A leucine on a loop offers a hydrophobic handhold at this site on TrmB, a sugar-specific transcriptional regulator from Halobacteria. Every structure and binding outcome here is computed rather than measured.

Target sequence: MDEETRAVLEEMPPSAKLVYKTLEYEGPLTQGELATESLLPSRTVRYALTTLTEEGVIEERLHIQDARKRLYSLSSEEHATADSDIAVDEPS

Starting minibinder, 85 residues: SFVRLLLDTSFEASEDVIREARERGDRRLEERARRFKSKVEAVMRLAERGFVRAVRRSLAALLRELFGGGMERLRWKFVDRLLSQ

The predicted pose of the binder on its target:
């Protein structure tokens, strides 16, 4: 996580920080997967995702197979290029 | 793993708050942080034995406590350290 993103996150609720970190570690996840991996209640995850998306630190995309589902991922990689130019590695 | 990161961060945050509370003479905060640390240590012992489902269940309960009322200082210390990882 770079310093600019950290500064933005510092102003957010603690649950949003945990959700962001979960995406950093586990890669693109649906809301349900985020609740499972972050160990937060689904409602808390939904609120966190709204905040993170509004601040532009994560992005949402339509799920290829189900338009009712959203995939969430960190947005900082997106600003460089479309996904094709940057190898998407699993978080360490 | 992410579970290990959450456990380690919880432990470190609890130690930070204990130290802070002692320096301030805040006995209620110190007692709360020590109680939380003890719970984290118990989950760490489960993790050392490889009880994966028990670890996830117990850590979920710890995080629910951490993000509930009355845990503000521990919560903020936890997320501050988490973002530094």

In binder helix 1, Phe2 and Leu5 meet target Tyr25. In helix 3, Leu59, Ala60 and Leu63 gather around that loop leucine, target Leu39, while Phe67 reaches target Pro14. Helix 4 lies along target Pro14, Lys17 and Lys21. Each variant mutates the incumbent, the best binder so far, and is compared with it.

## Variant 1

Does Phe2→Val + Ala60→Met favour binding or disfavour it?

Result: It strongly disfavours predicted binding. Phe2 rests against target Lys21, Thr22 and Tyr25, whereas the smaller valine meets Thr22 and Glu26. Met60 keeps alanine's contact with target Leu39. Losing the ring plausibly hurts, though neither mutation is tested alone.

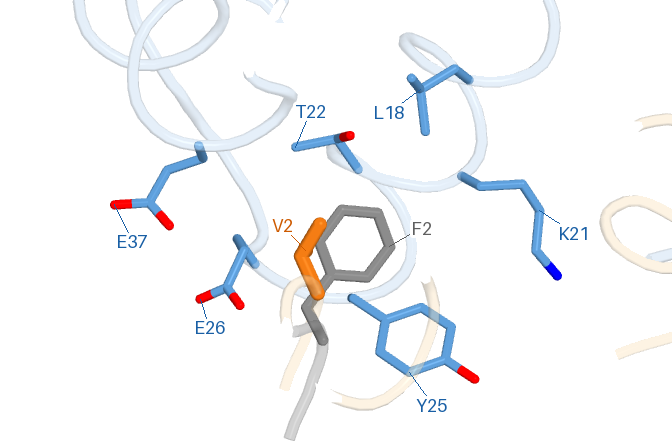
Phe2→Val, old side chain gray and new orange, with target residues including Lys21, Thr22 and Tyr25 in blue. Each close-up shows one of several predicted models, with close polar atoms joined by dashes; the text follows the consensus of the predictions, so the two can differ.

## Variant 2

Is binding lost with Leu82→Gln + Gln85→Trp?

Result: Yes, predicted binding declines sharply. In the incumbent, Leu82 lies against target Leu18 and Lys21, and both mutated positions hydrogen-bond to that lysine through their backbones. The variant cannot be placed reliably; perhaps polar glutamine suits this greasy spot poorly.

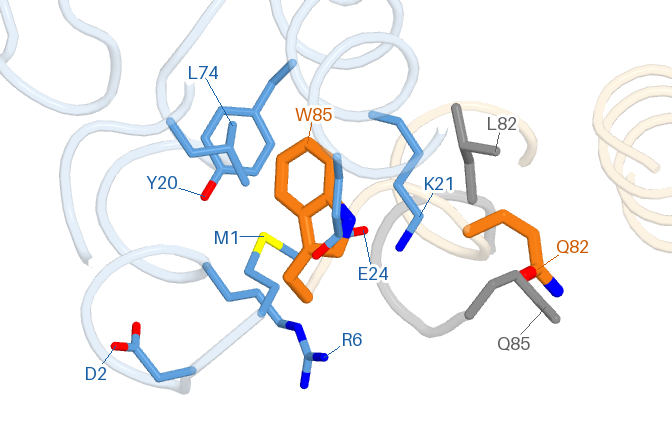
Leu82→Gln + Gln85→Trp, overlaid on the incumbent's pose, near target Arg6, Tyr20 and Lys21.

## Variant 3

Does the Arg56→Thr + Leu83→Gly variant retain less affinity than the incumbent?

Result: Yes, it is predicted to retain far less. Thr56 lacks arginine's hydrogen bond to the backbone of target Thr36. Leu83 nestles among target Met1, Leu9 and Lys17, while glycine only grazes Met1 and may also loosen the helix.

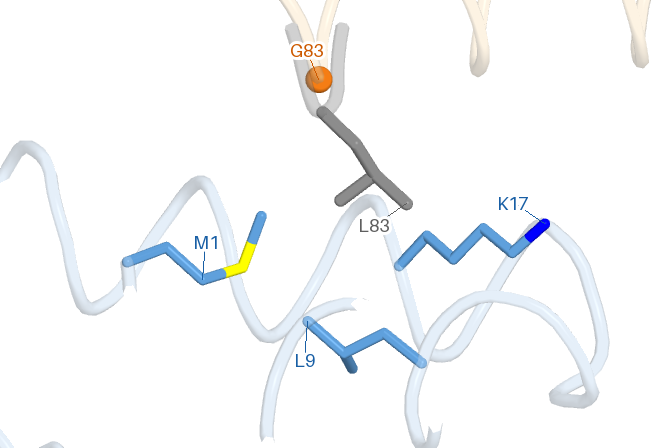
Leu83→Gly beside target Met1, Leu9 and Lys17.

## Variant 4

Does Phe2→Lys + Leu5→Gln sacrifice binding strength?

Result: Yes, much of the predicted strength goes, and no dependable binding arrangement emerges. Both original side chains cover target Tyr25, an aromatic surface that charged or polar replacements probably suit less well.

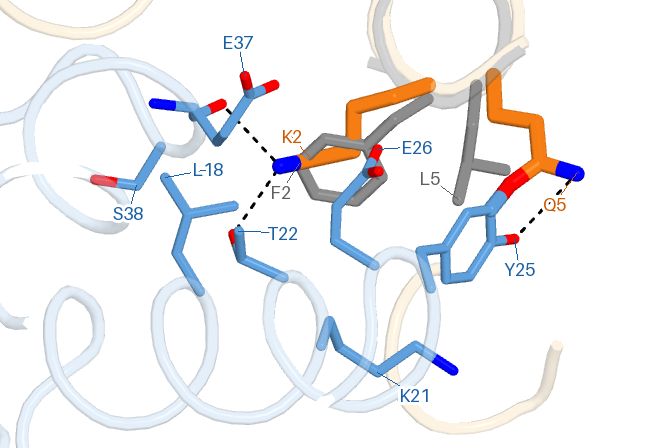
Phe2→Lys + Leu5→Gln near target Lys21, Thr22 and Tyr25.

## Variant 5

Is binding preserved in the Phe67→Tyr + Val79→Ile variant?

Result: No, modelled binding is reduced. Tyr67 gains a hydrogen bond to the backbone of target Pro14 but gives up target Leu18. Ile79 keeps valine's partners, while binder Leu83 loses target Leu9. The new bond may not repay the lost hydrophobic contact.

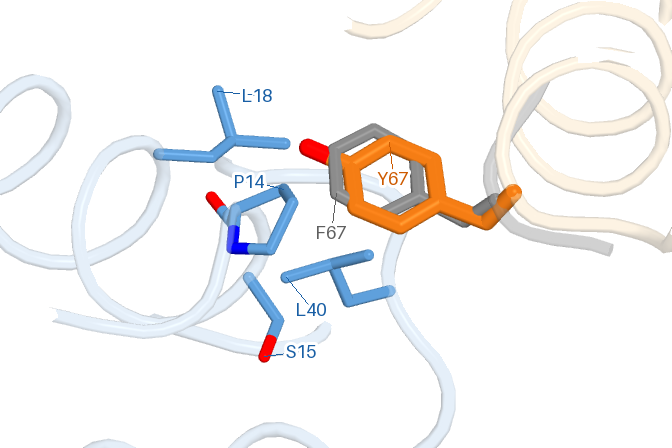
Phe67→Tyr among target Pro14, Ser15, Leu18 and Leu40.

## Variant 6

Does Phe2→Ala + Phe67→Tyr favour binding or disfavour it?

Result: It heavily disfavours computed binding, leaving the binder's placement uncertain. Alanine is probably too short to span target Lys21, Thr22 and Tyr25 as Phe2 does, although Tyr67 may share the blame.

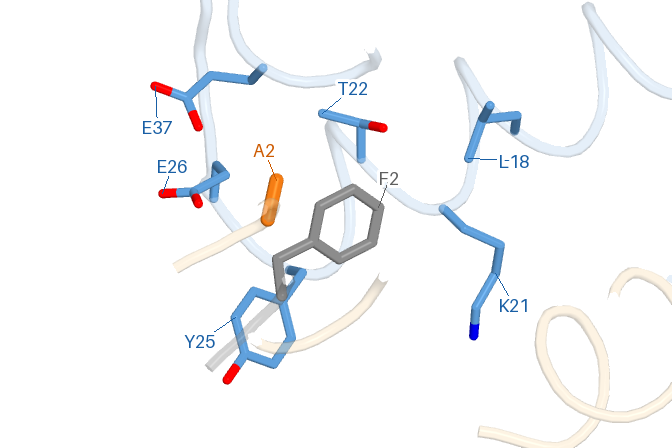
Phe2→Ala near target Lys21, Thr22 and Tyr25.

## Variant 7

Is binding lost with Arg56→Gln + Ala60→Val?

Result: Yes, predicted binding declines. Arg56 reaches the backbone of target Thr36, but the shorter, neutral glutamine finds no lasting partner. Val60 still meets target Leu39, and binder Leu82 loses its backbone hydrogen bond to target Lys21. Either mutation could be responsible.

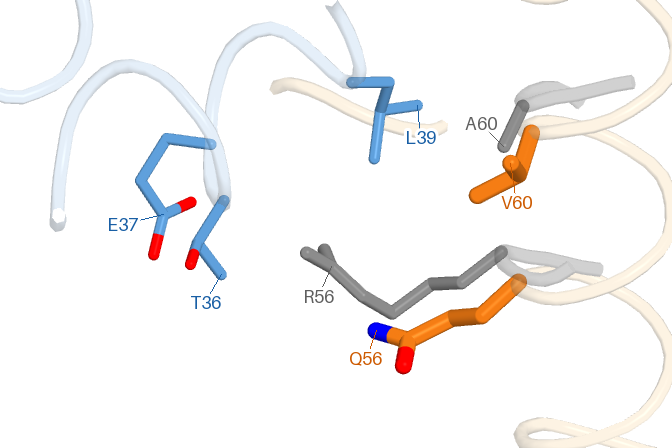
Arg56→Gln + Ala60→Val beside target Thr36, Glu37 and Leu39.

## Variant 8

Does the Phe2→Arg + Leu82→Tyr variant retain less affinity than the incumbent?

Result: Yes, its expected affinity is far lower, with no trustworthy picture of the complex. Both original residues lean on target Lys21. Arginine might repel that lysine, and tyrosine might crowd it.

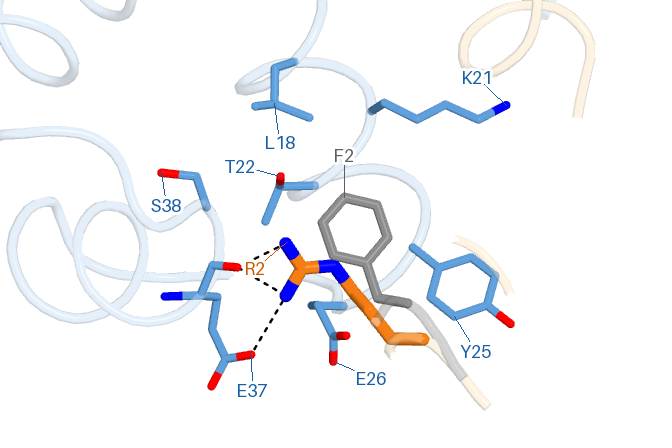
Phe2→Arg near target Lys21, Tyr25 and Glu26.

## Variant 9

Does Leu59→Met + Leu83→Phe sacrifice binding strength?

Result: No, predicted strength is about the same, and the incumbent stays. Met59 keeps leucine's contact with target Leu39. Phe83 trades target Leu9 for Tyr20 and Lys21 while retaining Met1 and Lys17. Both positions seem to accept another large hydrophobic side chain.

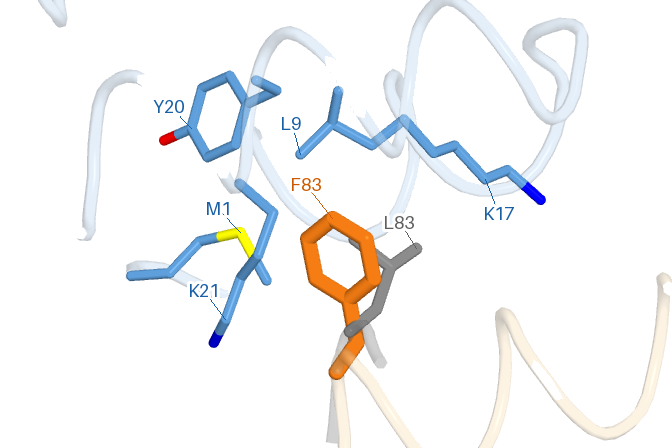
Leu83→Phe among target Met1, Leu9, Lys17, Tyr20 and Lys21.

## Variant 10

Is binding preserved in the Leu63→Met + Ser84→Glu variant?

Result: Predicted binding is preserved and improved, so both mutations enter the incumbent. Met63 touches target Leu39, as leucine does. Ser84 brushes target Arg6, whereas glutamate has no stable partner, and binder Leu82 loses its backbone bond to target Lys21. These contacts do not explain the gain.

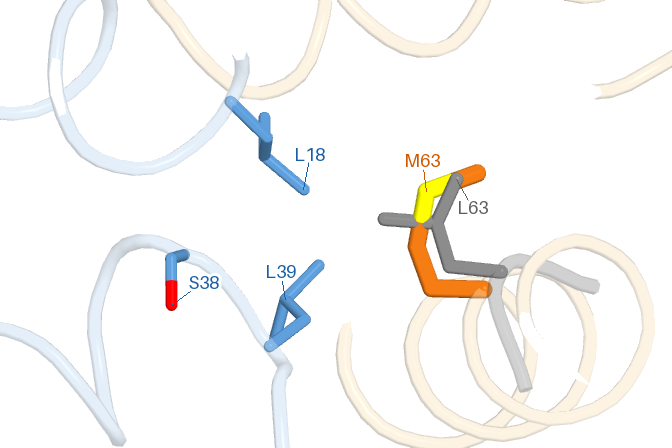
Leu63→Met beside target Leu18, Ser38 and Leu39.

## Variant 11

Does Arg56→His + Val79→Glu favour binding or disfavour it?

Result: It greatly disfavours modelled binding. Glu79 keeps valine's contacts with target Pro14 and Lys17 and adds a salt bridge to the lysine. However, His56 lacks the bond to target Thr36, and binder Phe67 loses contact with target Leu40. A new charge pair does not guarantee a net gain.

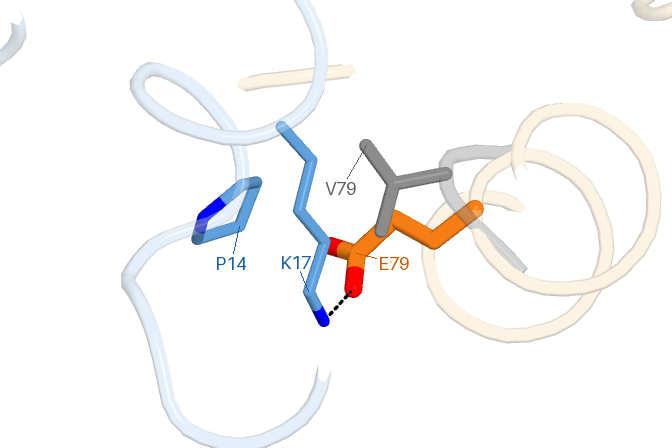
Val79→Glu beside target Pro14 and Lys17.

## Variant 12

Is binding lost with Ala60→Gln + Val79→Thr?

Result: No, predicted binding is gained, and both mutations carry forward. Gln60 still meets target Leu39, and Thr79, shaped like valine but bearing a hydroxyl, still meets target Pro14 and Lys17. Elsewhere, binder Asp80 gains a salt bridge to target Lys17 and binder Leu83 reaches target Glu10, suggesting that helix 4 settles more snugly.

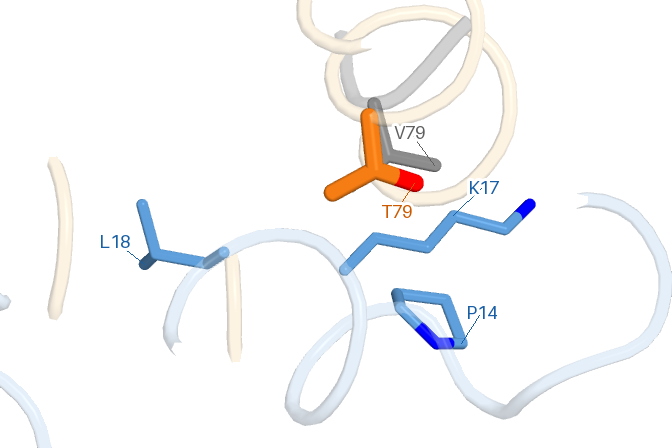
Val79→Thr beside target Pro14, Lys17 and Leu18.

## Variant 13

Does the Leu5→Phe + Asp80→Asn variant retain less affinity than the incumbent?

Result: Yes, it is computed to retain less. Phe5 adds target Lys21 to leucine's contact with Tyr25, while binder Leu83 loses that lysine. Neutral Asn80 gives up the salt bridge and only skims target Lys17. The cost could arise at either position.

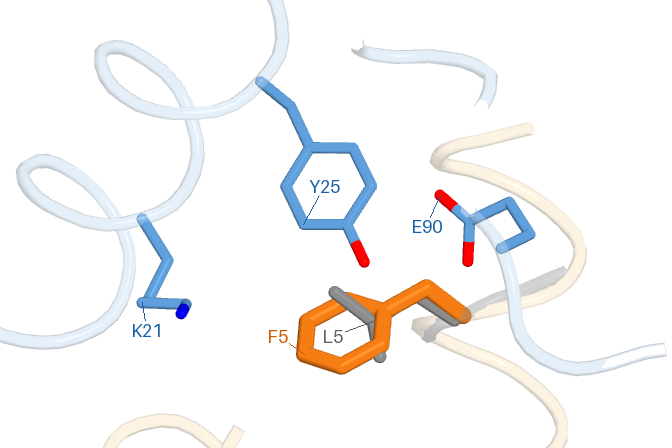
Leu5→Phe near target Lys21 and Tyr25, with the old binder overlaid on the new pose.

## Variant 14

Does Gln60→Ala + Asp80→Met sacrifice binding strength?

Result: No, modelled strength is roughly preserved, and the incumbent stays. Ala60 now only brushes target Leu39, and Met80 lies against target Glu10 instead of pairing with Lys17. Binder Arg56 also loses its bond to target Thr36, so neither polar link appears essential.

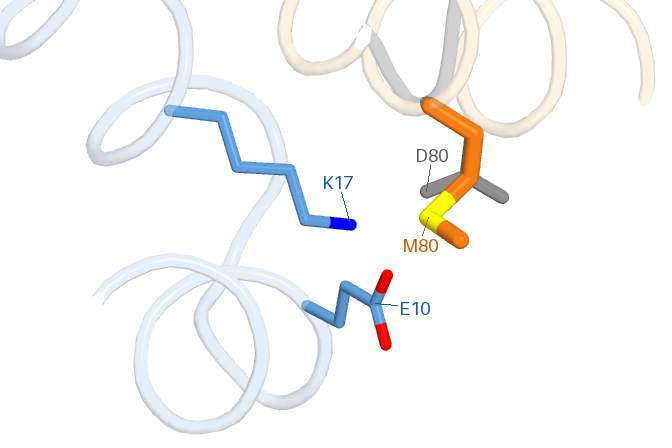
Asp80→Met near target Glu10 and Lys17.

## Variant 15

Is binding preserved in the Leu59→Phe + Asp80→Ala variant?

Result: Yes, predicted binding is essentially preserved, though neither mutation is kept. Phe59 takes over leucine's contact with target Leu39, while Ala80 has no consistent partner. The salt bridge and the binder's Arg56 hydrogen bond again disappear without evident net cost.

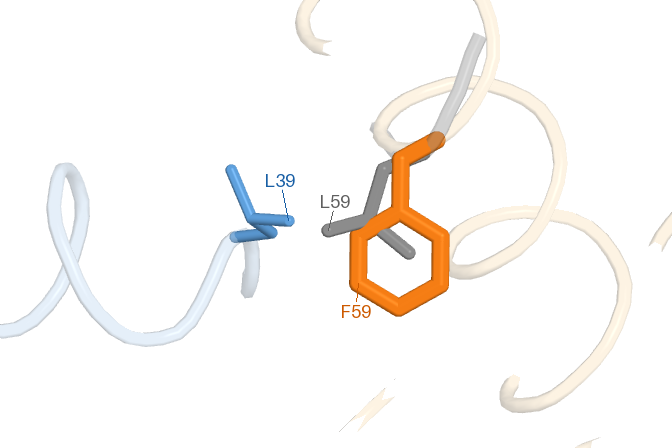
Leu59→Phe beside target Leu39, with the old binder overlaid on the new pose.

## Variant 16

Does Leu82→Met + Gln85→Glu favour binding or disfavour it?

Result: It disfavours predicted binding. Met82 keeps leucine's contacts with target Leu18 and Lys21 and restores the backbone bond to that lysine, which Glu85, like glutamine, scarcely reaches. The contacts leave this decline unexplained.

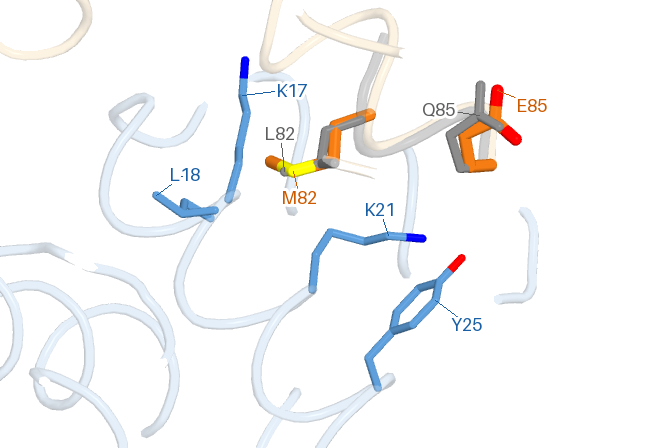
Leu82→Met + Gln85→Glu near target Lys17, Leu18, Lys21 and Tyr25.

## What the target wants

The best design is variant 12, carrying Ala60→Gln + Leu63→Met + Val79→Thr + Ser84→Glu. It is predicted to bind far better than the start, with a confidently modelled interface.

Final sequence: SFVRLLLDTSFEASEDVIREARERGDRRLEERARRFKSKVEAVMRLAERGFVRAVRRSLQALMRELFGGGMERLRWKFTDRLLEQ

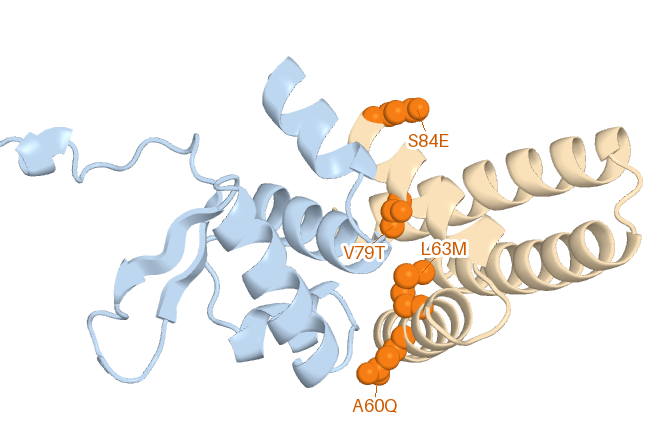
The final complex, target pale blue and binder pale orange, with side chains that differ from the start as orange spheres.

The predictions favour a largely hydrophobic binder face, although paired mutations make each position's role an inference. Keep Phe2 and Leu5 over target Tyr25, Phe67 against target Pro14 and Leu18, and Leu82 against target Leu18 and Lys21. Position 83 suits a large nonpolar side chain near target Met1 and Lys17. Around target Leu39, binder position 59 accepts leucine, methionine or phenylalanine, and the best design adds Gln60 and Met63. Compact threonine or valine suits position 79. Arginine is preferred at 56, though its hydrogen bond does not explain why, while position 80 can do without a charge.

The predictions argue against shrinking or charging Phe2, replacing Arg56 or Leu82, adding a hydroxyl to Phe67, enlarging position 79 and putting glycine at 83. They favour preserving the nonpolar fit over chasing an extra hydrogen bond or salt bridge.